Reshaping an antibody against a Nocardiopsis peptidoglycan binding-like protein

The surface we are covering belongs to a peptidoglycan binding-like domain-containing protein from Nocardiopsis. On one side, an acidic loop runs into a short helix. On the other, strands present a valine, two arginines and a tyrosine, beside a second loop bearing an aspartate. Our binder is an antibody Fv, numbered sequentially along each chain. Every structure and outcome here is computed, and none has been measured.

Target: MSTFEIIASNGQEVDWDNPVPRWGFTDGADSFVDEVAYQDGDTITDAVVRFQQAGKLPTGEVSVGERERCDVDWVHKDHPHRYRVTVTE

Starting antibody: VH: QVQLQESGPGLVAPSQSLSITCTVSGFSLTKRVVNWVRQPPGKGLEWLGMIASKGIKRYNSALKSRLSISKDNSKSQVFLKMNSLHTDDTARYYCARSLGTFMDYWGQGTTLTVSS VL: DIVLTQSPASLSASVGETVTITCRASGNVVGEVAWYQQKQGKSPQLLVYSADYLLDGVPSRFSGSGSGTQYSLKINSLQPEDFGSYYCQHAASHPFTFGGGTKLEIK

Folding the sequences together gives this model.
């Protein structure tokens, strides 16, 4: 069983002048392990599916658990949370 | 000021097709998502679908085979088409803007009656 | 598809009372729930989004709460203008769905 956090970034932490939004995940570190594109109208389920289709989450069943507010200035305002994701092999 | 306004045919016979236009102002269709929602008389709300800023579409699962959503960014218009109308498609049809997934501005709606 | 079950379907209360409307999801919606108010003859209006975020301009007597599959809208100190129908909506996945609605009547 592995636990990850998914966060929507507006992209400003990478490029202030040309921010490109994305979904990123971390395994407890302060930086993203990997990322996928963010599209307007995305749900958290869209993000999980996109990570799985890209082969960027471990194999197994994925569930979205509790979320917490994410107050960093680069968080995407439409999804201002950290989403806890659990993979069960 | 953000506004959305629906216009449609009002009365349509069964088996015909519906075309409703949502005209928006006060925001750009290249930066916001537009949703379609309907409400049969005396009943609750039903989400029909959406078109995102870059053109990605999502549809109500039960109605997907009969629905088509498109837009013209330069005319600030979003279009809903529905084929093979039944009398139970009688409803008030709304378009609604969202920044992500929650609809913050709604049009006044337009009534569609499907009757012989 | 996730089904949202609202309760009660209708309710009557007096001005000044506190009421709670509930929304139960058939699966985990992770706080991705909104509440809308619809006054008779009018379009729906967003009150609460993301479970417990109050839209600017909405009176503070409205509050949302919940997690997982259980969500609530609470209205403290009911006012005459609170009469109408209330709908929950989830946005955890597509398609979006609405609850069946709660009609609030004020005596």
């Amino acid at each position: 069983m592995s636990t990850f956090e998914i966060i929507a970034s507006n992209g400003q932490e990478v490029d202030w002048d040309n921010p490109v939004p994305r979904w990123g995940f971390t395994d407890g570190a302060d930086s993203f392990v990997d990322e996928v594109a963010y599209q307007d109208g995305d749900t958290i389920t869209d993000a999980v599916v996109r990570f799985q289709q890209a082969g960027k989450l471990p194999t197994g069943e994925v569930s979205v658990g509790e979320r917490e507010r994410c107050d960093v200035d680069w968080v995407h305002k439409d999804h201002p949370h950290r989403y806890r994701v659990t993979v069960t092999e | 000021q953000v506004q959305l306004q629906e216009s449609g045919p009002g009365l349509v016979a069964p088996s015909q097709s519906l075309s409703i236009t949502c005209t928006v102002s006060g925001f750009s269709l290249t930066k916001r998502v537009v949703n379609w929602v309907r409400q049969p008389p005396g009943k609750g709300l039903e989400w029909l679908g959406m078109i995102a800023s870059k053109g990605i579409k999502r549809y109500n699962s039960a109605l997907k085979s009969r629905l088509s959503i498109s837009k013209d960014n330069s005319k600030s218009q979003v279009f809903l088409k529905m084929n093979s109308l039944h009398t139970d498609d009688t409803a008030r049809y709304y378009c609604a803007r969202s920044l992500g997934t929650f609809m913050d501005y709604w049009g006044q709606g337009t009534t569609l009656t499907v009757s012989s | 598809d996730i089904v949202l079950t609202q309760s009660p379907a209708s309710l009557s209360a007096s001005v000044g009372e506190t009421v709670t409307i509930t929304c139960r999801a058939s699966g985990n919606v992770v706080g991705e729930v909104a509440w809308y108010q619809q006054k008779q003859g009018k379009s729906p209006q967003l009150l609460v989004y993301s479970a417990d975020y109050l839209l600017d301009g909405v009176p503070s007597r409205f509050s949302g709460s919940g997690s997982g599959t259980q969500y609530s809208l609470k209205i403290n100190s009911l006012q005459p203008e609170d009469f109408g129908s209330y709908y929950c909506q989830h946005a955890a996945s597509h398609p979006f769905t609405f609850g069946g609605g709660t009609k609030l009547e004020i005596k």

Initially, the heavy chain meets target Q39, D40 and D46, while the light chain spreads from T43 and T45 across to V64, R67, R69, H81 and Y83. We compare each mutant with the working design, the best one so far.

We begin with heavy-chain V33K + light-chain A91L, which is predicted to be severely damaging. The valine, in CDR-H1, rests against target D40, and the alanine, in CDR-L3, grazes target T43. Both replacements add bulk and may crowd the interface, but the mutant has no reliable placement, and we cannot separate their effects.

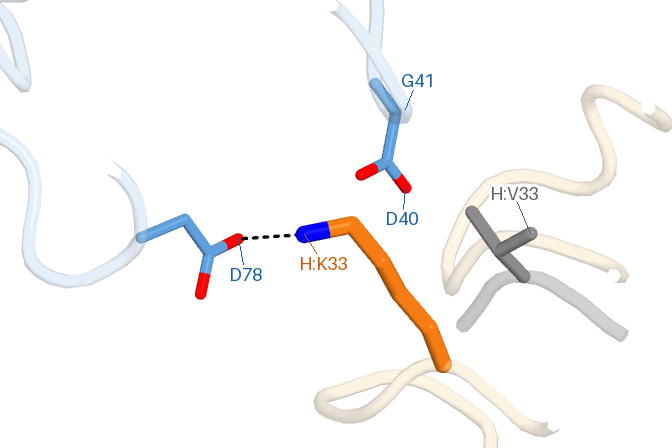
Heavy-chain V33K near target D40, G41 and D78, with the old side chain gray, the new one orange and target residues blue. These views use one predicted model apiece and draw its polar contacts as dashes; some don't hold up in repeat predictions, and the text doesn't count them.

Light-chain S50G, in CDR-L2, ranks lower. The serine hydrogen-bonds to target R67 through both backbone and side chain. Glycine removes the hydroxyl and loosens the backbone, either of which could explain why the complex becomes uncertain.

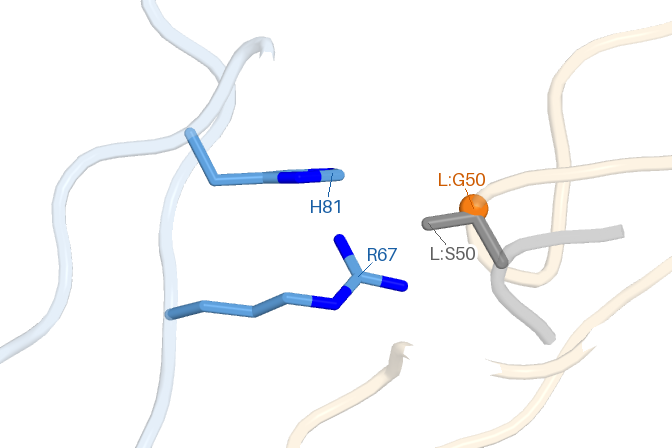
Light-chain S50G beside target R67 and H81.

The calculation strongly disfavors heavy-chain S53R + light-chain G31D. The CDR-H2 serine hydrogen-bonds to target D40, and the CDR-L1 glycine's backbone bonds to target R67. The new charges look complementary on paper, yet no convincing pose emerges. Perhaps one or both sites lack room.

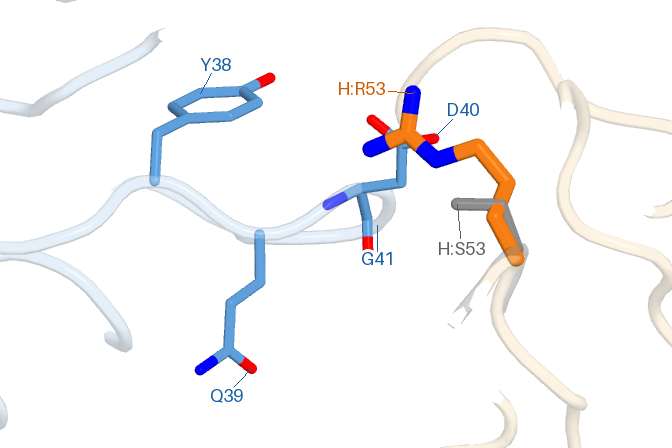
Heavy-chain S53R, laid onto the earlier design's pose, with target Y38, Q39, D40 and G41.

With heavy-chain L99P + light-chain E32T, predicted affinity decreases sharply. The CDR-H3 leucine only brushes target D78, but the CDR-L1 glutamate forms a salt bridge with target R67 and both bonds to and leans on Y83. Threonine is shorter and uncharged, and proline may distort its loop. Either could account for the unresolved pose.

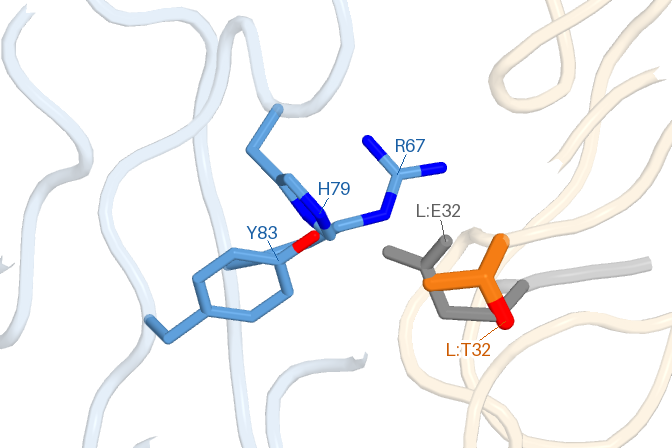
Light-chain E32T with target R67, H79 and Y83.

Heavy-chain G100P ranks far lower. This CDR-H3 glycine lies lightly against target G41 and D78, between the two loops. Proline adds a ring and restricts the backbone, and the model can no longer place the antibody with confidence, suggesting a need for space or flexibility.

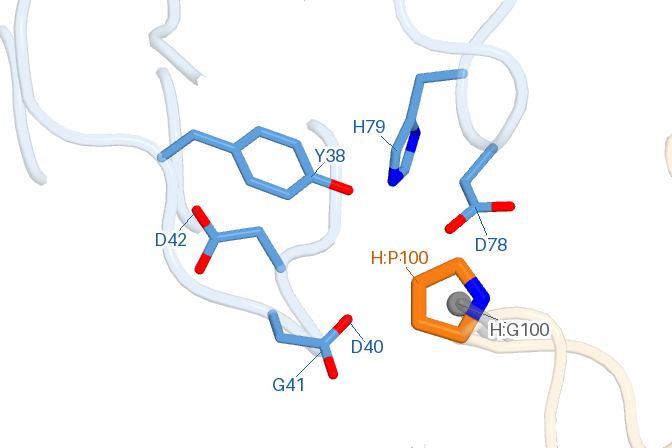
Heavy-chain G100P among target Y38, D40, G41, D42, D78 and H79.

Heavy-chain A52R + L99K is predicted to be advantageous. In CDR-H2, an alanine that scarcely reaches target D40 becomes an arginine forming salt bridges with D42 and D46, albeit near the like-charged R50. The lysine turns a glancing contact with target D78 into another salt bridge, while heavy-chain I56 stops packing against Q39. Matching the target's acids probably drives the gain, though we cannot apportion it. Both replacements enter the working design.

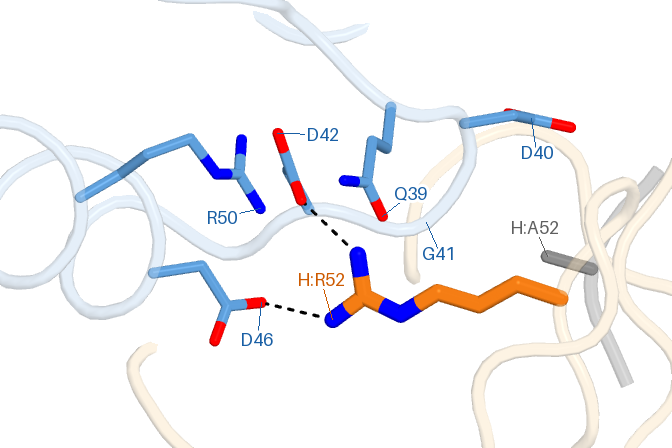
Heavy-chain A52R with target Q39, D40, G41, D42, D46 and R50.

Heavy-chain G100Y is heavily disfavored by the calculation. In the working design, the glycine's backbone now hydrogen-bonds to target D78. With tyrosine there is no dependable pose, plausibly because the ring cannot fit where the backbone approaches so closely.

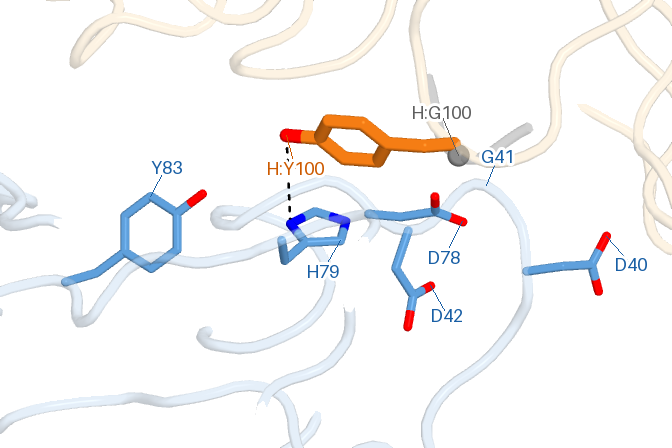
Heavy-chain G100Y with target D40, G41, D42, D78, H79 and Y83.

Heavy-chain R58K, in CDR-H2, is predicted to be tolerated, with little change in rank. Arginine's salt bridge to target D46 dwindles to a faint contact with the shorter lysine. Heavy-chain R52 also pairs with D46, which may cushion the loss. We keep the arginine.

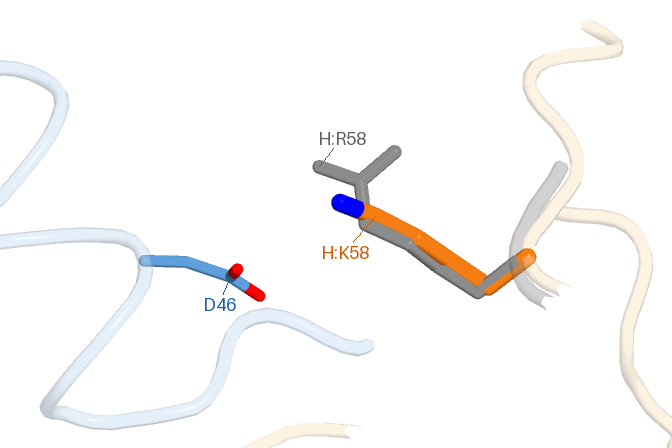
Heavy-chain R58K and target D46.

For heavy-chain V33I + light-chain G31A, predicted affinity decreases steeply. Each replacement adds just one carbon, the first against target D40, the second where the backbone bonds to target R67. Even so, the pose becomes unreliable, so at least one site seems to fit very tightly.

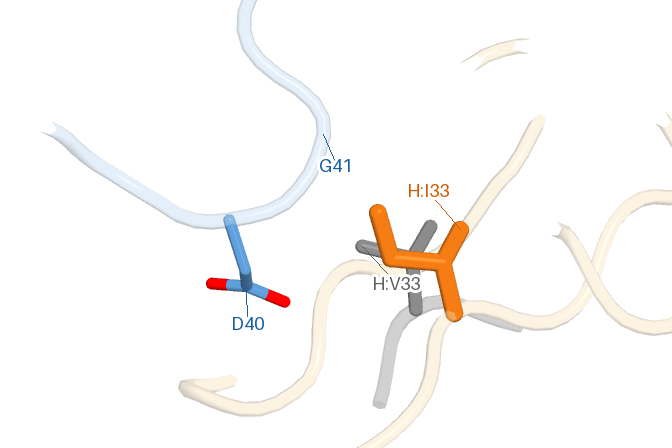
Heavy-chain V33I beside target D40 and G41.

Light-chain A92F, in CDR-L3, ranks higher. The backbone hydrogen bond to target T45 survives, and the ring now lies on I44 and V64, likely covering nonpolar surface that alanine cannot reach. Light-chain V30 also gains packing with target Y83. Two hydrogen bonds disappear, from heavy-chain G100 to target D78 and from light-chain N28 to the target V64 backbone. We carry the phenylalanine forward.

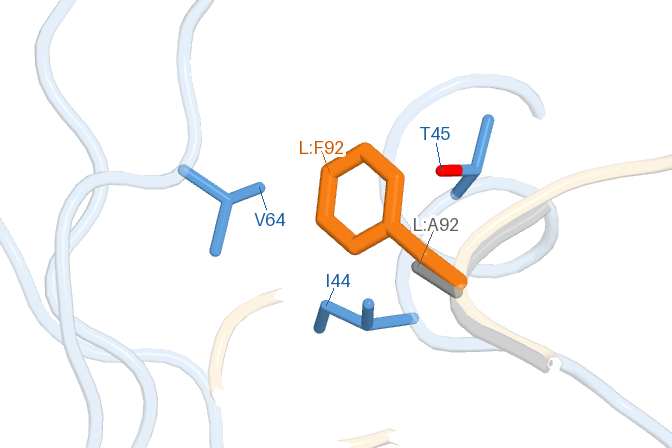
Light-chain A92F with target I44, T45 and V64.

The calculation favors heavy-chain K54N, in CDR-H2. The lysine has no lasting contact, and asparagine only skims target Q39. Farther away, heavy-chain K99 settles against target D78, and the heavy-chain G100 backbone bonds to D40 and D78. The benefit may therefore be indirect, through better seating of the loops. Asparagine joins the working design.

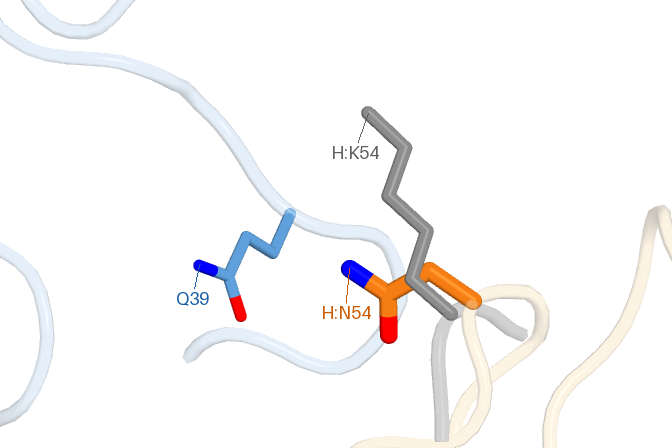
Heavy-chain K54N near target Q39.

Heavy-chain S53G + G100L is predicted to be highly damaging. The serine is by now only lightly touching target D40, whereas the glycine holds backbone bonds to D40 and D78. The mutant finds no clear placement. Crowding by leucine would fit the earlier results at that position, but losing the serine may contribute.

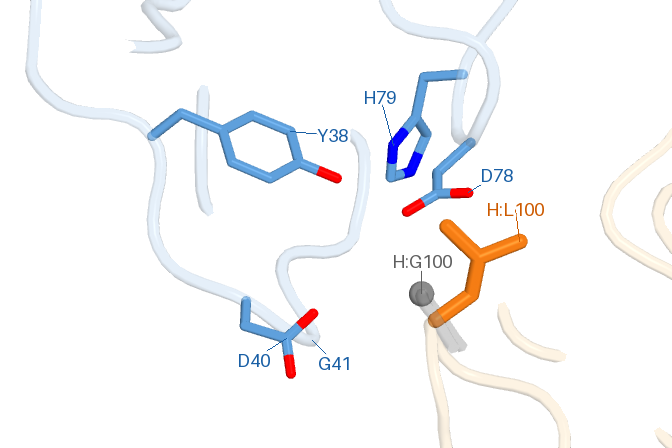
Heavy-chain G100L among target Y38, D40, G41, D78 and H79.

Heavy-chain S53G + G100R also ranks much lower. This time we have contacts to inspect. The new glycine leaves target D40, while arginine lies along D78 and H79, bonding to the former's backbone and to the latter. However, it brings positive charge near target R67, and light-chain Y53 loses its hydrogen bond to H81. The new contacts apparently fail to repay the disturbance.

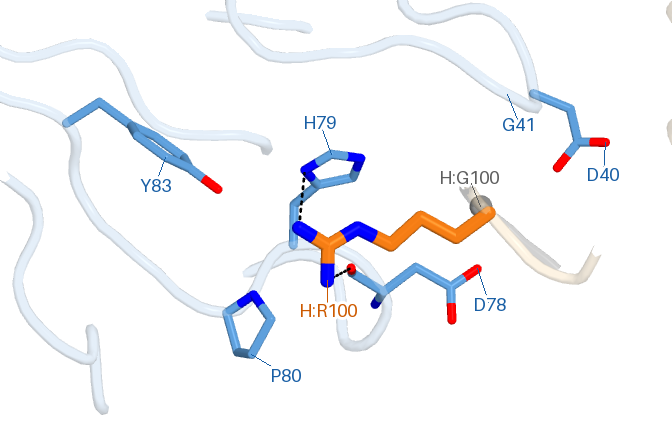
Heavy-chain G100R with target D40, G41, D78, H79, P80 and Y83.

With heavy-chain I56G, in CDR-H2, predicted affinity increases. Isoleucine is marginally in contact with target Q39, and glycine makes no steady contact at all. Nearby heavy-chain N54, though, gains a hydrogen bond to Q39, while heavy-chain G100 loses its bond to D40. Removing bulk may let the loop bring asparagine into position. We adopt the glycine.

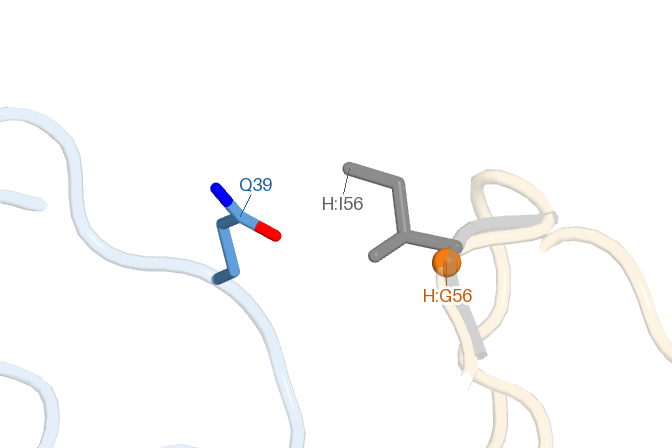
Heavy-chain I56G near target Q39.

Heavy-chain N54D + G100Y is strongly disfavored by the calculation. Aspartate, lacking asparagine's amide donor, gives up the hydrogen bond to target Q39 and puts negative charge near an acidic loop. Tyrosine does pack against target D78 and H79, but it has already ranked far lower alone, so we cannot say what the aspartate costs.

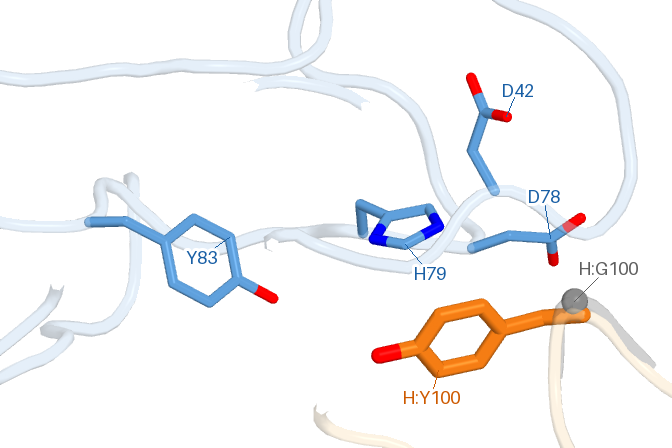
Heavy-chain G100Y with target D42, D78, H79 and Y83.

Heavy-chain R52L is predicted to be damaging. Arginine lies against target Q39, bonds to the D40 backbone and bridges D42 and D46. Leucine retains only a slight touch on D40, and heavy-chain R58 loses its own salt bridge to D46. This single replacement suggests that arginine's polar network outweighs any repulsion from target R50.

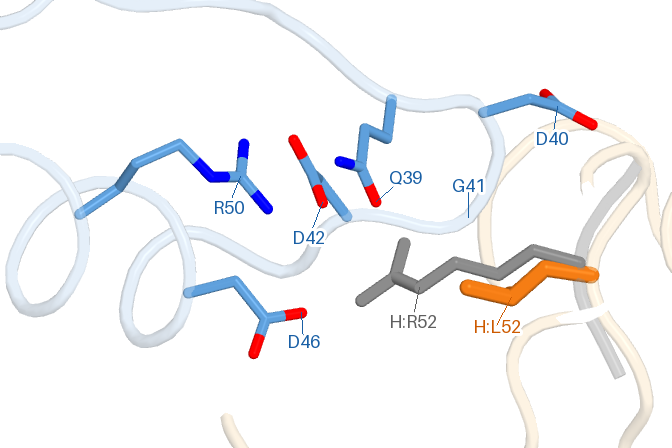
Heavy-chain R52L with target Q39, D40, G41, D42, D46 and R50.

Light-chain F92L leaves predicted affinity essentially unchanged. Leucine gives up target I44 but still covers V64, and its backbone bonds to T43 as well as T45. A sizeable nonpolar side chain seems sufficient, aromatic or not. Phenylalanine stays.

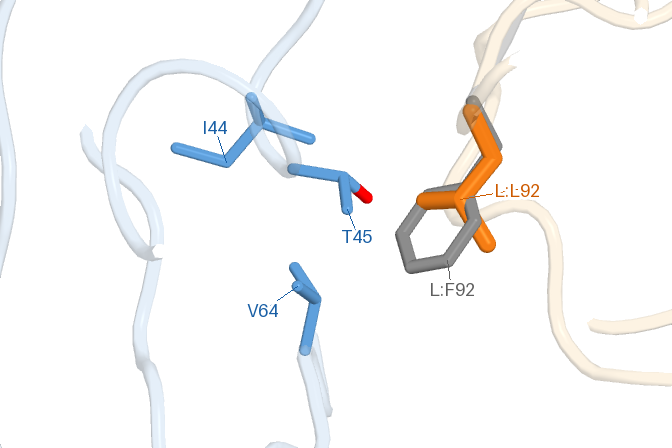
Light-chain F92L with target I44, T45 and V64.

The best design overall thus carries heavy-chain A52R + K54N + I56G + L99K and light-chain A92F. It ranks far higher than the start, with a confidently predicted interface.

Final antibody: VH: QVQLQESGPGLVAPSQSLSITCTVSGFSLTKRVVNWVRQPPGKGLEWLGMIRSNGGKRYNSALKSRLSISKDNSKSQVFLKMNSLHTDDTARYYCARSKGTFMDYWGQGTTLTVSS VL: DIVLTQSPASLSASVGETVTITCRASGNVVGEVAWYQQKQGKSPQLLVYSADYLLDGVPSRFSGSGSGTQYSLKINSLQPEDFGSYYCQHAFSHPFTFGGGTKLEIK

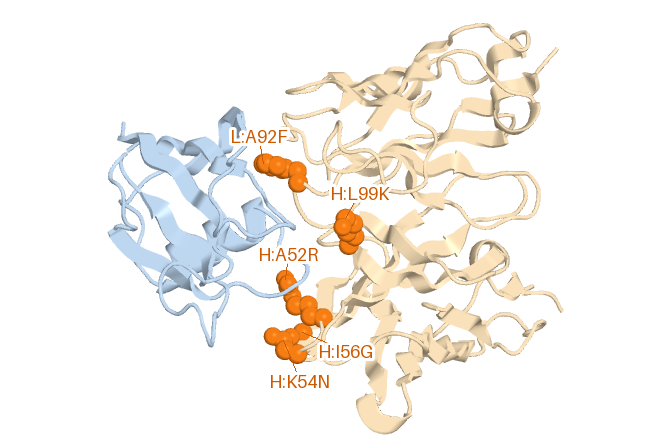
The whole final complex, target pale blue and binder pale orange, with side chains that differ from the start as orange spheres.

So what does this target want? On its acidic side, the predictions favor arginine at heavy-chain 52, reaching target D42 and D46, with arginine or lysine at heavy-chain 58. They favor asparagine at heavy-chain 54, facing target Q39, with glycine at heavy-chain 56. The case for heavy-chain K99 is less certain, since it is never tested alone and has no steady contact in the final model.

Across the site, they favor a large nonpolar side chain at light-chain 92, over target V64, and serine at light-chain 50, bonding to target R67. Light-chain G31 and E32 also hold R67, and heavy-chain V33 and S53 meet D40. These four look worth preserving, although each is replaced only in pairs. Above all, the predictions favor keeping glycine at heavy-chain 100 and avoiding bulk there, since every mutant that replaces it ranks far lower, even when it makes new contacts.